# A nanobody interface on an rRNA adenine N(6)-methyltransferase

The nanobody covers a patch of neighbouring strands and an adjoining loop on an rRNA adenine N(6)-methyltransferase from Bilateria. The surface is largely hydrophobic, with an arginine on one strand and asparagines in the loop. Both the structures and the changes in binding described here are predictions, and neither has been measured.

Target sequence: MSVWLIYRTRFHLRSSSSCCCIDLFFRCAVLMFQREFAMRLVARPGDKLYCRLSINTQLLARVDHLMKVGKNNFRPPPKVESSVVRIEPKNPPPPVNFQEWDGLVRIAFVRKNKTLSAAFKSAAVEQLLEKNYRIHCSVHNVEVPADFSISKKIESVLQEADFSEKRARSMDIDDFMVLLHAFNSAGIHFS

Starting nanobody: QVQLVESGGGSVQAGGSLRLSCAASGNTDSIEMVGWFRQAPGKEREGVAALFVVVGATYYADSVKGRFTVSLDNAKNTVYLQMNSLKPEDTALYYCAALTKDTGYAENFQDAFGYWGQGTQVTVSA

Predicted structure:
């Protein structure tokens, strides 16, 4: 799955330097983006601009910030500050179900500065995960106890994997891969 | 290990046209962006136009927008700069330059380009 397919189907690309052609789905590209968007693409855990776009792009591609446009470049400087970024899709792609991955990452990054324990304490999130859990149990002939609590199940997974007090703003790809595996191993699915 | 050779410079009267060529050889598959730069006597070198090779996107300095066009002939590994409606202010030594896959971060735009041609002179008389 290419970075550009993700941007076309799952994300709205906001850039004054949009270079949207089908060839980008299958090749390394050097592109110019509005500065803030480019900074999100390359942001690392701990950076202010680190977000869902950052980790999803970096899951599927290597990204390199190459230069800022506007200083000692063109005269007069462009109206909108821009940056040039290299996006090189990973080959082979990571061995992850992207729908599951993005389902987890979406929940975690809604409030990236809160603990993961707090991020999962949304009625909408609990309703979604209980629905999926009950489907999983039905498919695998696992009985759901009469006193079952999805909230307790979620918290137990977070605590056993040692992520309950972690925050999305500081978690890298490896952290989310470990966490996704822990949830899926417990029968909890995001898609 | 990229070599760039410009050609097509010369003298022309204001309002005229010229087409510059930048022929690339060597490891041309490594080229990710081609830039056209110019330097007038006594002035700093400035960016004129850029071509993002894979996506085909182009970018122009405001001073040349609408008058200059960059294009690529992949079969010939050649980038062209079509310069129309030339003005005396366009008089300069014109360079092409390449940004390649081994380029890392550069503080200045020009420093990101690791390979440069020798330059070709363009002179526009009133």
């Amino acid at each position: 799955m290419s970075v550009w397919l993700i941007y076309r189907t799952r994300f709205h690309l906001r850039s004054s330097s949009s270079c949207c052609c089908i060839d980008l789905f299958f090749r390394c590209a050097v592109l110019m983006f509005q500065r803030e968007f480019a900074m999100r693409l390359v942001a690392r855990p701990g950076d202010k601009l680190y977000c869902r776009l950052s980790i999803n792009t970096q899951l599927l591609a290597r990204v390199d910030h190459l230069m800022k446009v506007g200083k000692n470049n063109f005269r007069p400087p462009p109206k909108v500050e821009s940056s040039v970024v290299r996006i090189e899709p990973k080959n082979p792609p990571p061995p992850v179900n992207f729908q599951e991955w993005d389902g987890l990452v979406r929940i975690a990054f809604v409030r990236k500065n809160k603990t993961l324990s707090a991020a999962f304490k949304s009625a909408a999130v609990e309703q979604l995960l209980e629905k999926n859990y009950r489907i999983h149990c039905s498919v695998h002939n696992v009985e759901v106890p009469a006193d079952f609590s999805i909230s307790k199940k979620i918290e137990s997974v977070l605590q056993e994997a040692d992520f309950s007090e972690k925050r999305a703003r500081s978690m890298d790809i490896d952290d989310f891969m470990v966490l996704l595996h822990a949830f899926n191993s417990a029968g909890i699915h995001f898609s | 290990q990229v070599q760039l050779v410009e050609s097509g410079g010369g003298s022309v009267q204001a309002g005229g046209s010229l087409r510059l060529s930048c022929a690339a050889s060597g490891n041309t598959d490594s080229i990710e962006m081609v830039g056209w730069f110019r330097q007038a006597p006594g002035k700093e070198r400035e960016g004129v136009a850029a071509l993002f090779v894979v996506v085909g996107a182009t970018y122009y300095a405001d001073s040349v927008k609408g008058r200059f066009t960059v294009s690529l002939d992949n079969a010939k590994n050649t980038v062209y700069l079509q310069m129309n409606s030339l003005k005396p202010e366009d008089t300069a030594l014109y360079y092409c330059a390449a940004l390649t896959k081994d380029t890392g971060y550069a503080e200045n735009f020009q420093d990101a380009f690791g390979y440069w041609g020798q330059g070709t002179q363009v002179t526009v008389s009133a």

Numbering runs sequentially along each chain rather than by an antibody scheme. Each mutant is built on the best design so far, called the parent, and compared with it.

In the starting model, the binder's CDR1 and CDR2 meet the target strand carrying Val30, Leu31 and Met32. CDR3 lies along target His65, Leu66 and Met67 and reaches Arg86, while the framework meets the loop around target Asn73.

## The strand surface and its flanking loop

Against the target, Val55Thr with Thr103Ala is predicted to make for a worse binder. In CDR2, Val55 rests on target Leu24 and Leu31, whereas threonine only grazes Leu31. Contacts from binder Val54 to target Arg27 and from binder Asp62 to target Pro76 also disappear. In CDR3, residue 103 keeps its backbone hydrogen bond to target Arg86. A hydroxyl placed against leucines is the likelier cost, though the mutations are not tested separately.

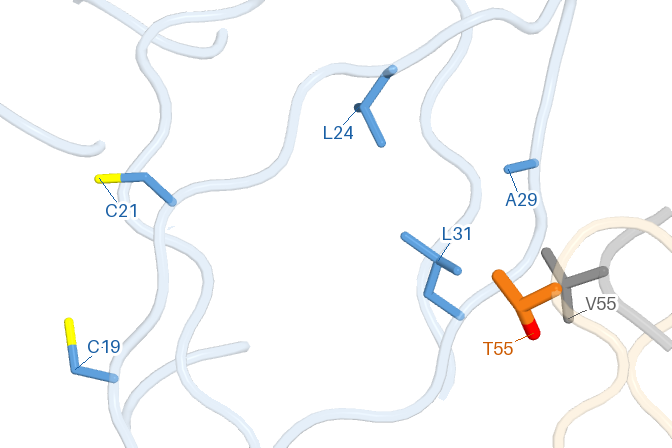
Val55Thr near target Leu24, Ala29 and Leu31, with the old side chain in gray, the new one in orange and target residues in blue. In every panel, a dashed line is a polar contact in that particular model; only those that persist from model to model count as bonds in the text.

The Glu32Ile and Tyr105His variant, set against the parent, is predicted to be a far weaker binder. Glu32 in CDR1 lies against target Val30 and forms a salt bridge with Arg86, which isoleucine cannot make. Tyr105 in CDR3 covers target His65, Leu66 and Met67, and histidine offers a smaller, more polar ring. The mutant has no reliable placement on the target, so these explanations are inferred from the parent's contacts.

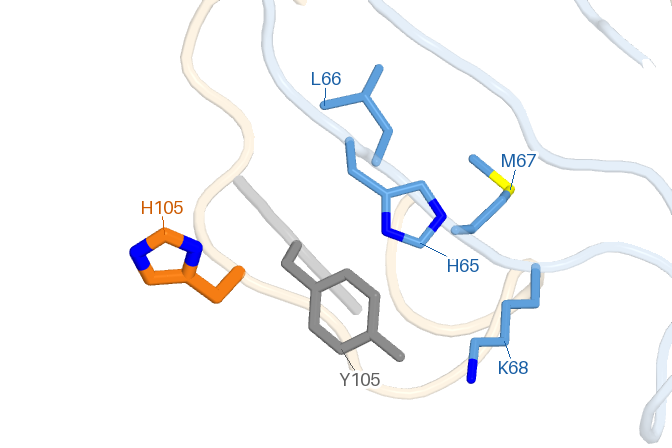
Tyr105His, overlaid on the parent's pose, beside target His65, Leu66 and Met67.

Thr103Ala with Phe109Leu makes predicted binding stronger. Leucine at CDR3 position 109 meets the same target residues as phenylalanine, Met67, Asn73 and Phe74, so an aromatic ring appears unnecessary here. Ala103 retains the backbone bond to target Arg86. Binder Ala50 gains contact with target Phe74, and binder Tyr59 replaces Asp62 against target Pro76. The nanobody may settle better against the loop, but Thr103Ala has so far appeared only in pairs, and credit cannot be assigned. Both mutations are carried into the new parent.

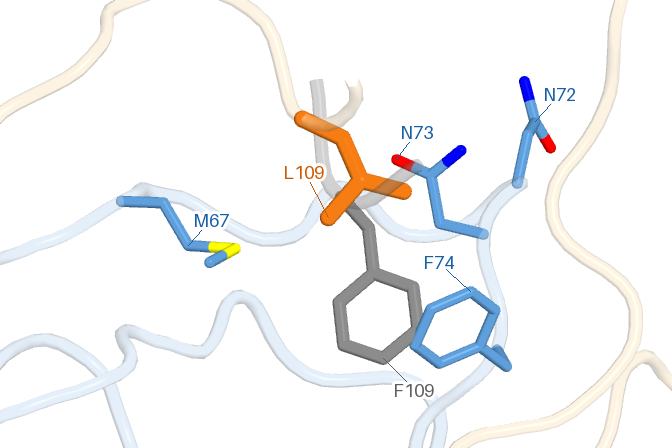
Phe109Leu beside target Met67, Asn73 and Phe74.

## The Met67 strand and the CDR1–CDR2 face

Tyr105Trp with Leu109Gly is expected to make for a far worse binder. Both CDR3 positions lie against target Met67 in the parent. Tryptophan asks for more room along target His65 to Met67, while glycine removes the side chain that reaches Asn73 and Phe74 and makes the backbone more flexible. Either could unsettle CDR3, and no dependable pose emerges to distinguish them.

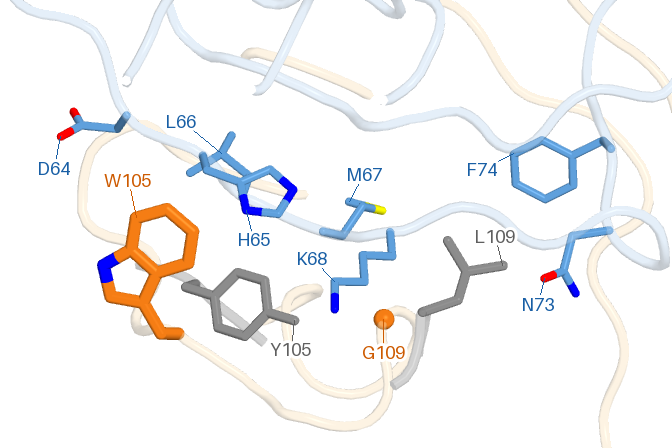
Tyr105Trp and Leu109Gly, overlaid on the parent's pose, with target His65, Leu66, Met67, Asn73 and Phe74.

Set against the parent, the Glu32Asp and Val55Ile variant is modelled as a far weaker binder. Aspartate keeps the negative charge but is a methylene shorter, and may struggle to reach target Arg86 while lying against Val30. Isoleucine adds bulk where Val55 meets target Leu31. Conservative as both mutations are, the complex cannot be modelled with confidence.

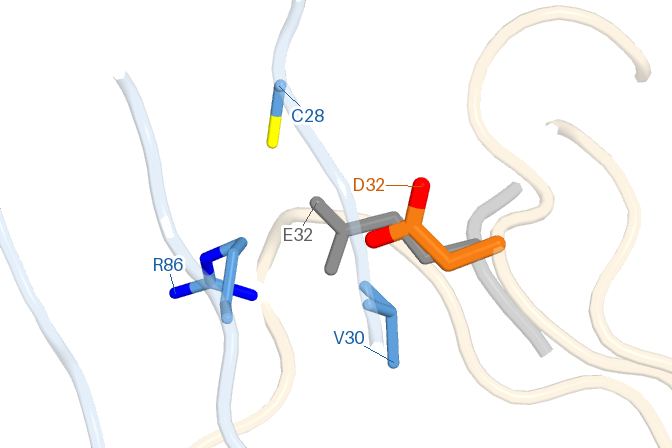
Glu32Asp with target Cys28, Val30 and Arg86.

Ala57Met with Tyr59Trp makes computed binding far weaker. In CDR2, Ala57 has no consistent contact with the target, while Tyr59 lies against target Met32, Phe74 and Pro76. Both replacements are larger, so crowding is plausible, but the mutant's position is too uncertain to show a clash.

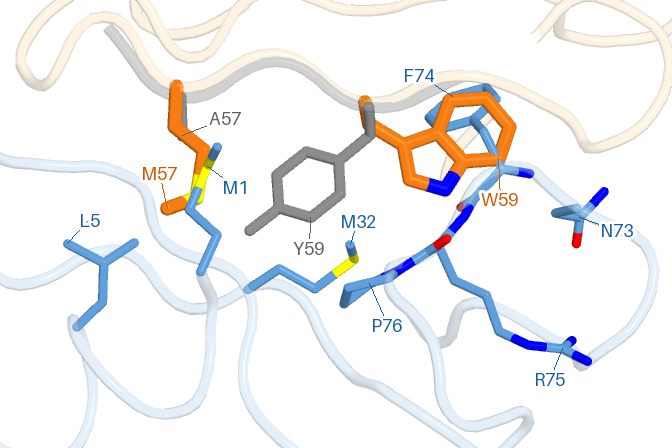
Ala57Met and Tyr59Trp, overlaid on the parent's pose, near target Leu5, Met32, Phe74 and Pro76.

Val54Ile with Tyr105Ile is predicted to give a far worse binder. Val54 in CDR2 touches target Arg27 and Ala29, and isoleucine enlarges it modestly. At 105, a branched aliphatic group replaces the flat ring over target His65 to Met67. No reliable pose results. Histidine, tryptophan and isoleucine at 105 all accompany large losses, which suggests that tyrosine's size and shape suit this strand, although each has a partner mutation.

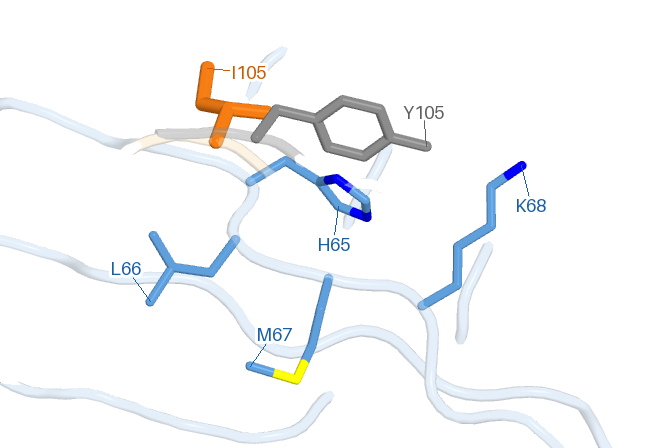
Tyr105Ile beside target His65, Leu66 and Met67.

The Glu32Asp and Val55Thr variant is a far weaker binder than the parent by prediction, with no settled position on the target. It shortens the acid that pairs with target Arg86 and puts a polar group beside target Leu31. Val55Thr in its earlier pairing brought a smaller loss and kept a pose, whereas both Glu32Asp mutants lose theirs. The shorter acid is therefore the stronger suspect.

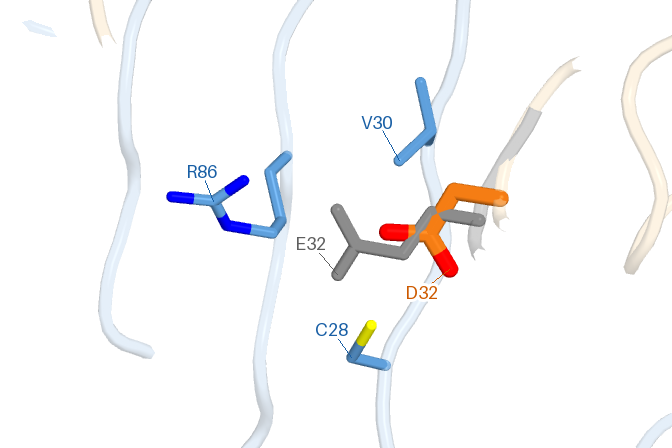
Glu32Asp beside target Val30 and Arg86.

Phe52Tyr with Thr100Val makes predicted binding far weaker. Phe52 in CDR2 sits among target Val30, Leu31, Met32 and Val84, a hydrophobic site where an added hydroxyl may find neither room nor a partner. Thr100 in CDR3 bonds to target Arg86 through its backbone, which valine could also do, although losing the threonine hydroxyl might alter the loop. Without a trustworthy pose, the two effects remain unresolved.

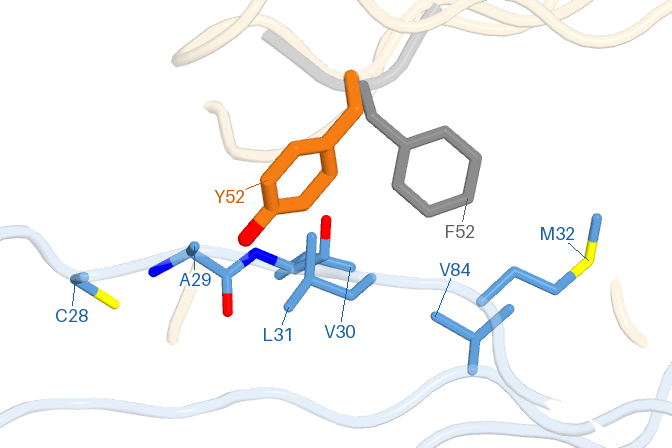
Phe52Tyr, overlaid on the parent's pose, among target Val30, Leu31, Met32 and Val84.

Against the target, Met33Phe with Ala57Phe is computed to make for a far worse binder. Met33 in CDR1 only brushes target Met67 and Phe74, and Ala57 makes no lasting contact, so the parent's contacts explain little. The mutant cannot be placed reliably. Rigid rings may fit poorly at these positions or disturb the nanobody's own packing.

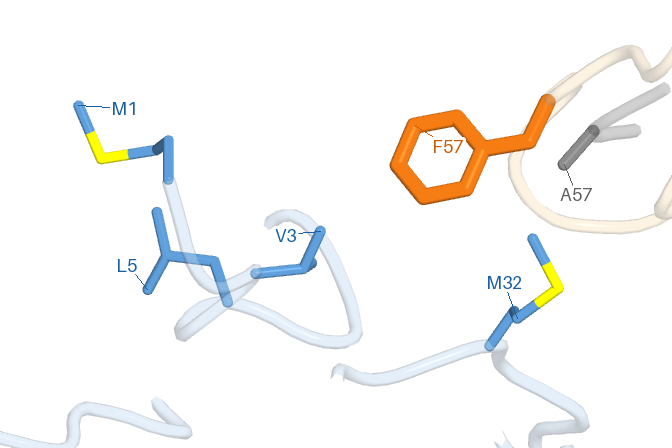
Ala57Phe near target Met1, Val3, Leu5 and Met32.

## Around Arg86 and Val30

The Ala103Val and Gly104Ala variant, compared with the parent, is predicted to be a weaker binder. In CDR3, residue 103 still bonds to target Arg86 through its backbone, and residue 104 still just reaches target Leu66. These unchanged contacts do not explain the loss. The extra bulk may strain the loop, particularly if it relies on glycine's flexibility.

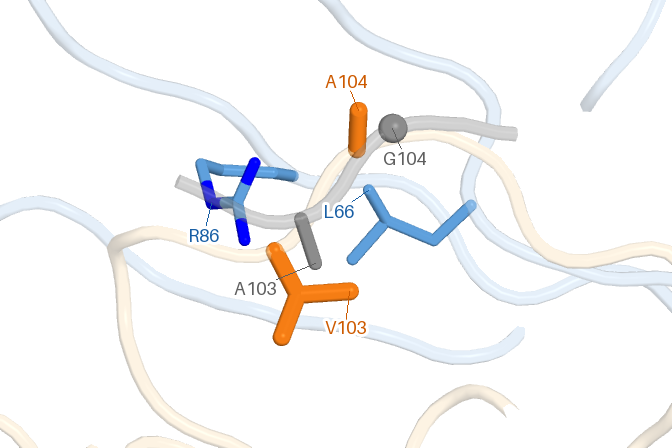
Ala103Val and Gly104Ala with target Leu66 and Arg86.

Glu32Gln with Tyr59Ala makes modelled binding far weaker, and leaves the pose uncertain. Glutamine preserves glutamate's length but lacks the charge for a salt bridge with target Arg86. Alanine removes most of the side chain that meets target Met32, Phe74 and Pro76. Together with the aspartate mutants, this is consistent with position 32 needing both charge and reach, though Tyr59Ala may contribute.

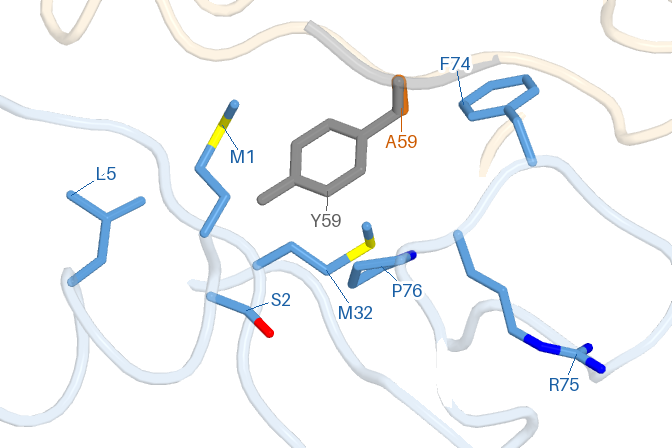
Tyr59Ala, overlaid on the parent's pose, near target Met32, Phe74 and Pro76.

Glu32Val with Met33Val is expected to make for a far worse binder. Valine at 32 could in principle rest on target Val30, but it cannot pair with Arg86. Valine at 33 shortens a side chain that only skims target Met67 and Phe74. As with every other replacement of Glu32, no credible pose is found.

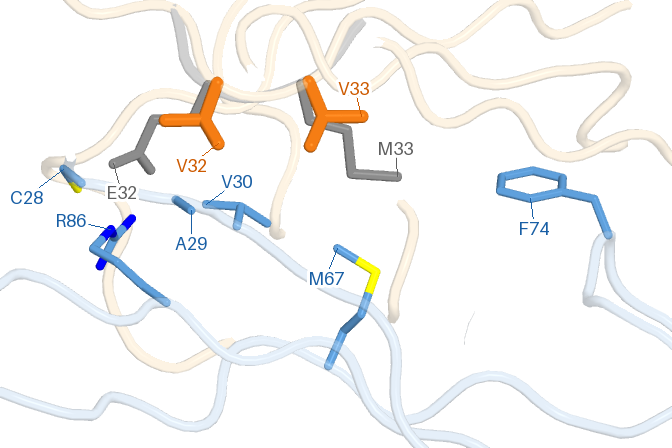
Glu32Val and Met33Val with target Val30, Met67, Phe74 and Arg86.

## The Asn73 loop and neighbouring strands

The Tyr59Glu and Leu109Asp variant, set against the parent, is predicted to be a stronger binder. Glu59 keeps contact with target Met32 but gives up Phe74 and Pro76. Asp109 stays against target Met67 and trades leucine's packing on Asn73 and Phe74 for hydrogen bonds to Asn73 and the backbone of Gly70. Elsewhere, binder Met33 gains contact with target Val30, and the backbone of framework Gly47 gains hydrogen bonds to target Asn73 and Phe74.

A short carboxylate plausibly suits this loop because it can accept hydrogen bonds from amide groups that leucine can only cover. Neither mutation is isolated, however, and both are carried into the new parent.

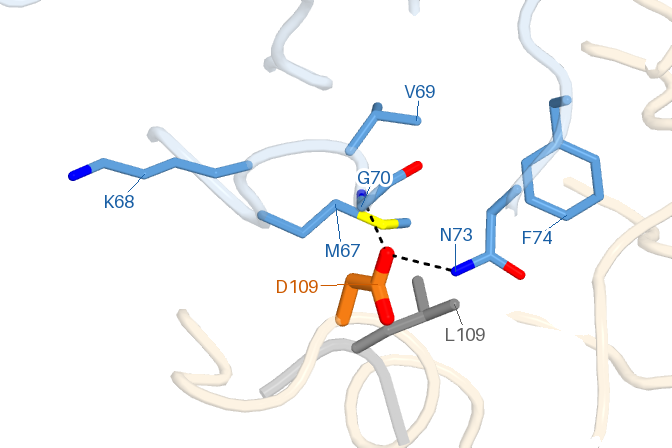
Leu109Asp beside target Met67, Gly70, Asn73 and Phe74.

Glu59Asp with Ala112Tyr makes predicted binding far weaker. The shorter acid may no longer reach target Met32. In CDR3, Ala112 already lies against target Met67, so a tyrosine ring could crowd that strand. Neither idea can be checked, because the mutant has no well-defined pose.

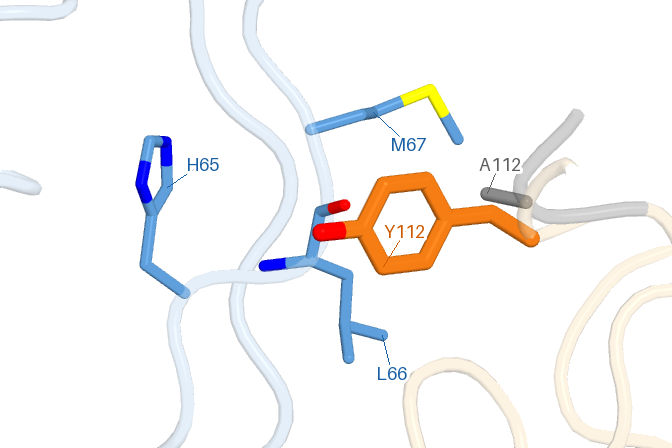
Ala112Tyr, overlaid on the parent's pose, beside target His65, Leu66 and Met67.

Phe52Leu with Lys101Pro is computed to give a far worse binder, again without a reliable placement. Leucine remains hydrophobic but offers less surface to target Val30, Leu31, Met32 and Val84. Lys101 in CDR3 bonds to target Arg86 through its backbone, and proline constrains that backbone and removes its amide hydrogen. Either mutation could account for the loss.

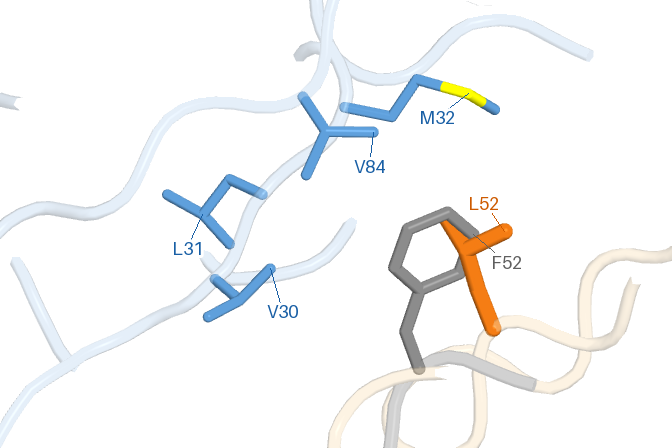
Phe52Leu among target Val30, Leu31, Met32 and Val84.

## The resulting interface

The best design overall differs from the start by Tyr59Glu, Thr103Ala and Phe109Asp, the last reached by way of leucine. It is predicted to bind far better than the starting nanobody, and its modelled interface is moderately confident.

Final nanobody: QVQLVESGGGSVQAGGSLRLSCAASGNTDSIEMVGWFRQAPGKEREGVAALFVVVGATEYADSVKGRFTVSLDNAKNTVYLQMNSLKPEDTALYYCAALTKDAGYAENDQDAFGYWGQGTQVTVSA

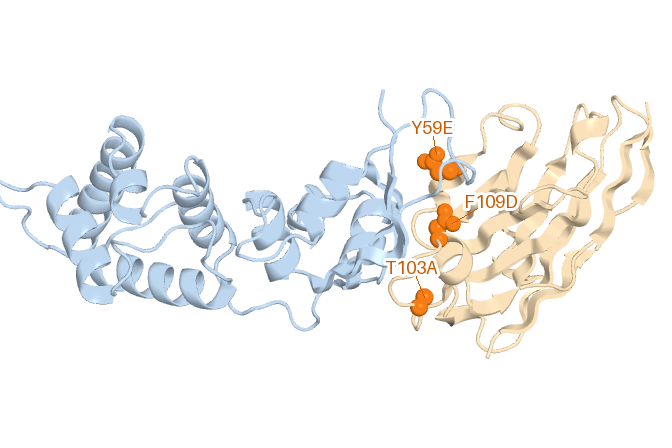
The final complex, with the target in pale blue, the binder in pale orange and side chains that differ from the start as orange spheres.

Because every mutant carries paired mutations, preferences at single positions remain inferences. On the strands, the predictions favor the original side chains. Glu32 supplies a long acid for target Arg86, Phe52 a nonpolar ring for the site around Val30 and Val84, and Tyr105 a flat cover for His65 to Met67. Small hydrophobic residues suit binder positions 54, 55 and 112. The CDR3 backbone bonds to target Arg86 at 100, 101 and 103, and to Leu66 at 106, and the best design keeps Ala103 and Gly104 small.

At the target loop, the predictions favor hydrogen bonding from Asp109, in combination with Glu59 against target Met32. Binder Gly47 and Gln110 also bond to the loop, while Met33, Phe37, Ala50 and Phe113 surround target Phe74. The predictions argue against shortening or neutralizing Glu32, replacing Phe52 or Tyr105, putting proline at 101 or glycine at 109, and adding bulky side chains at 33, 57 or 112.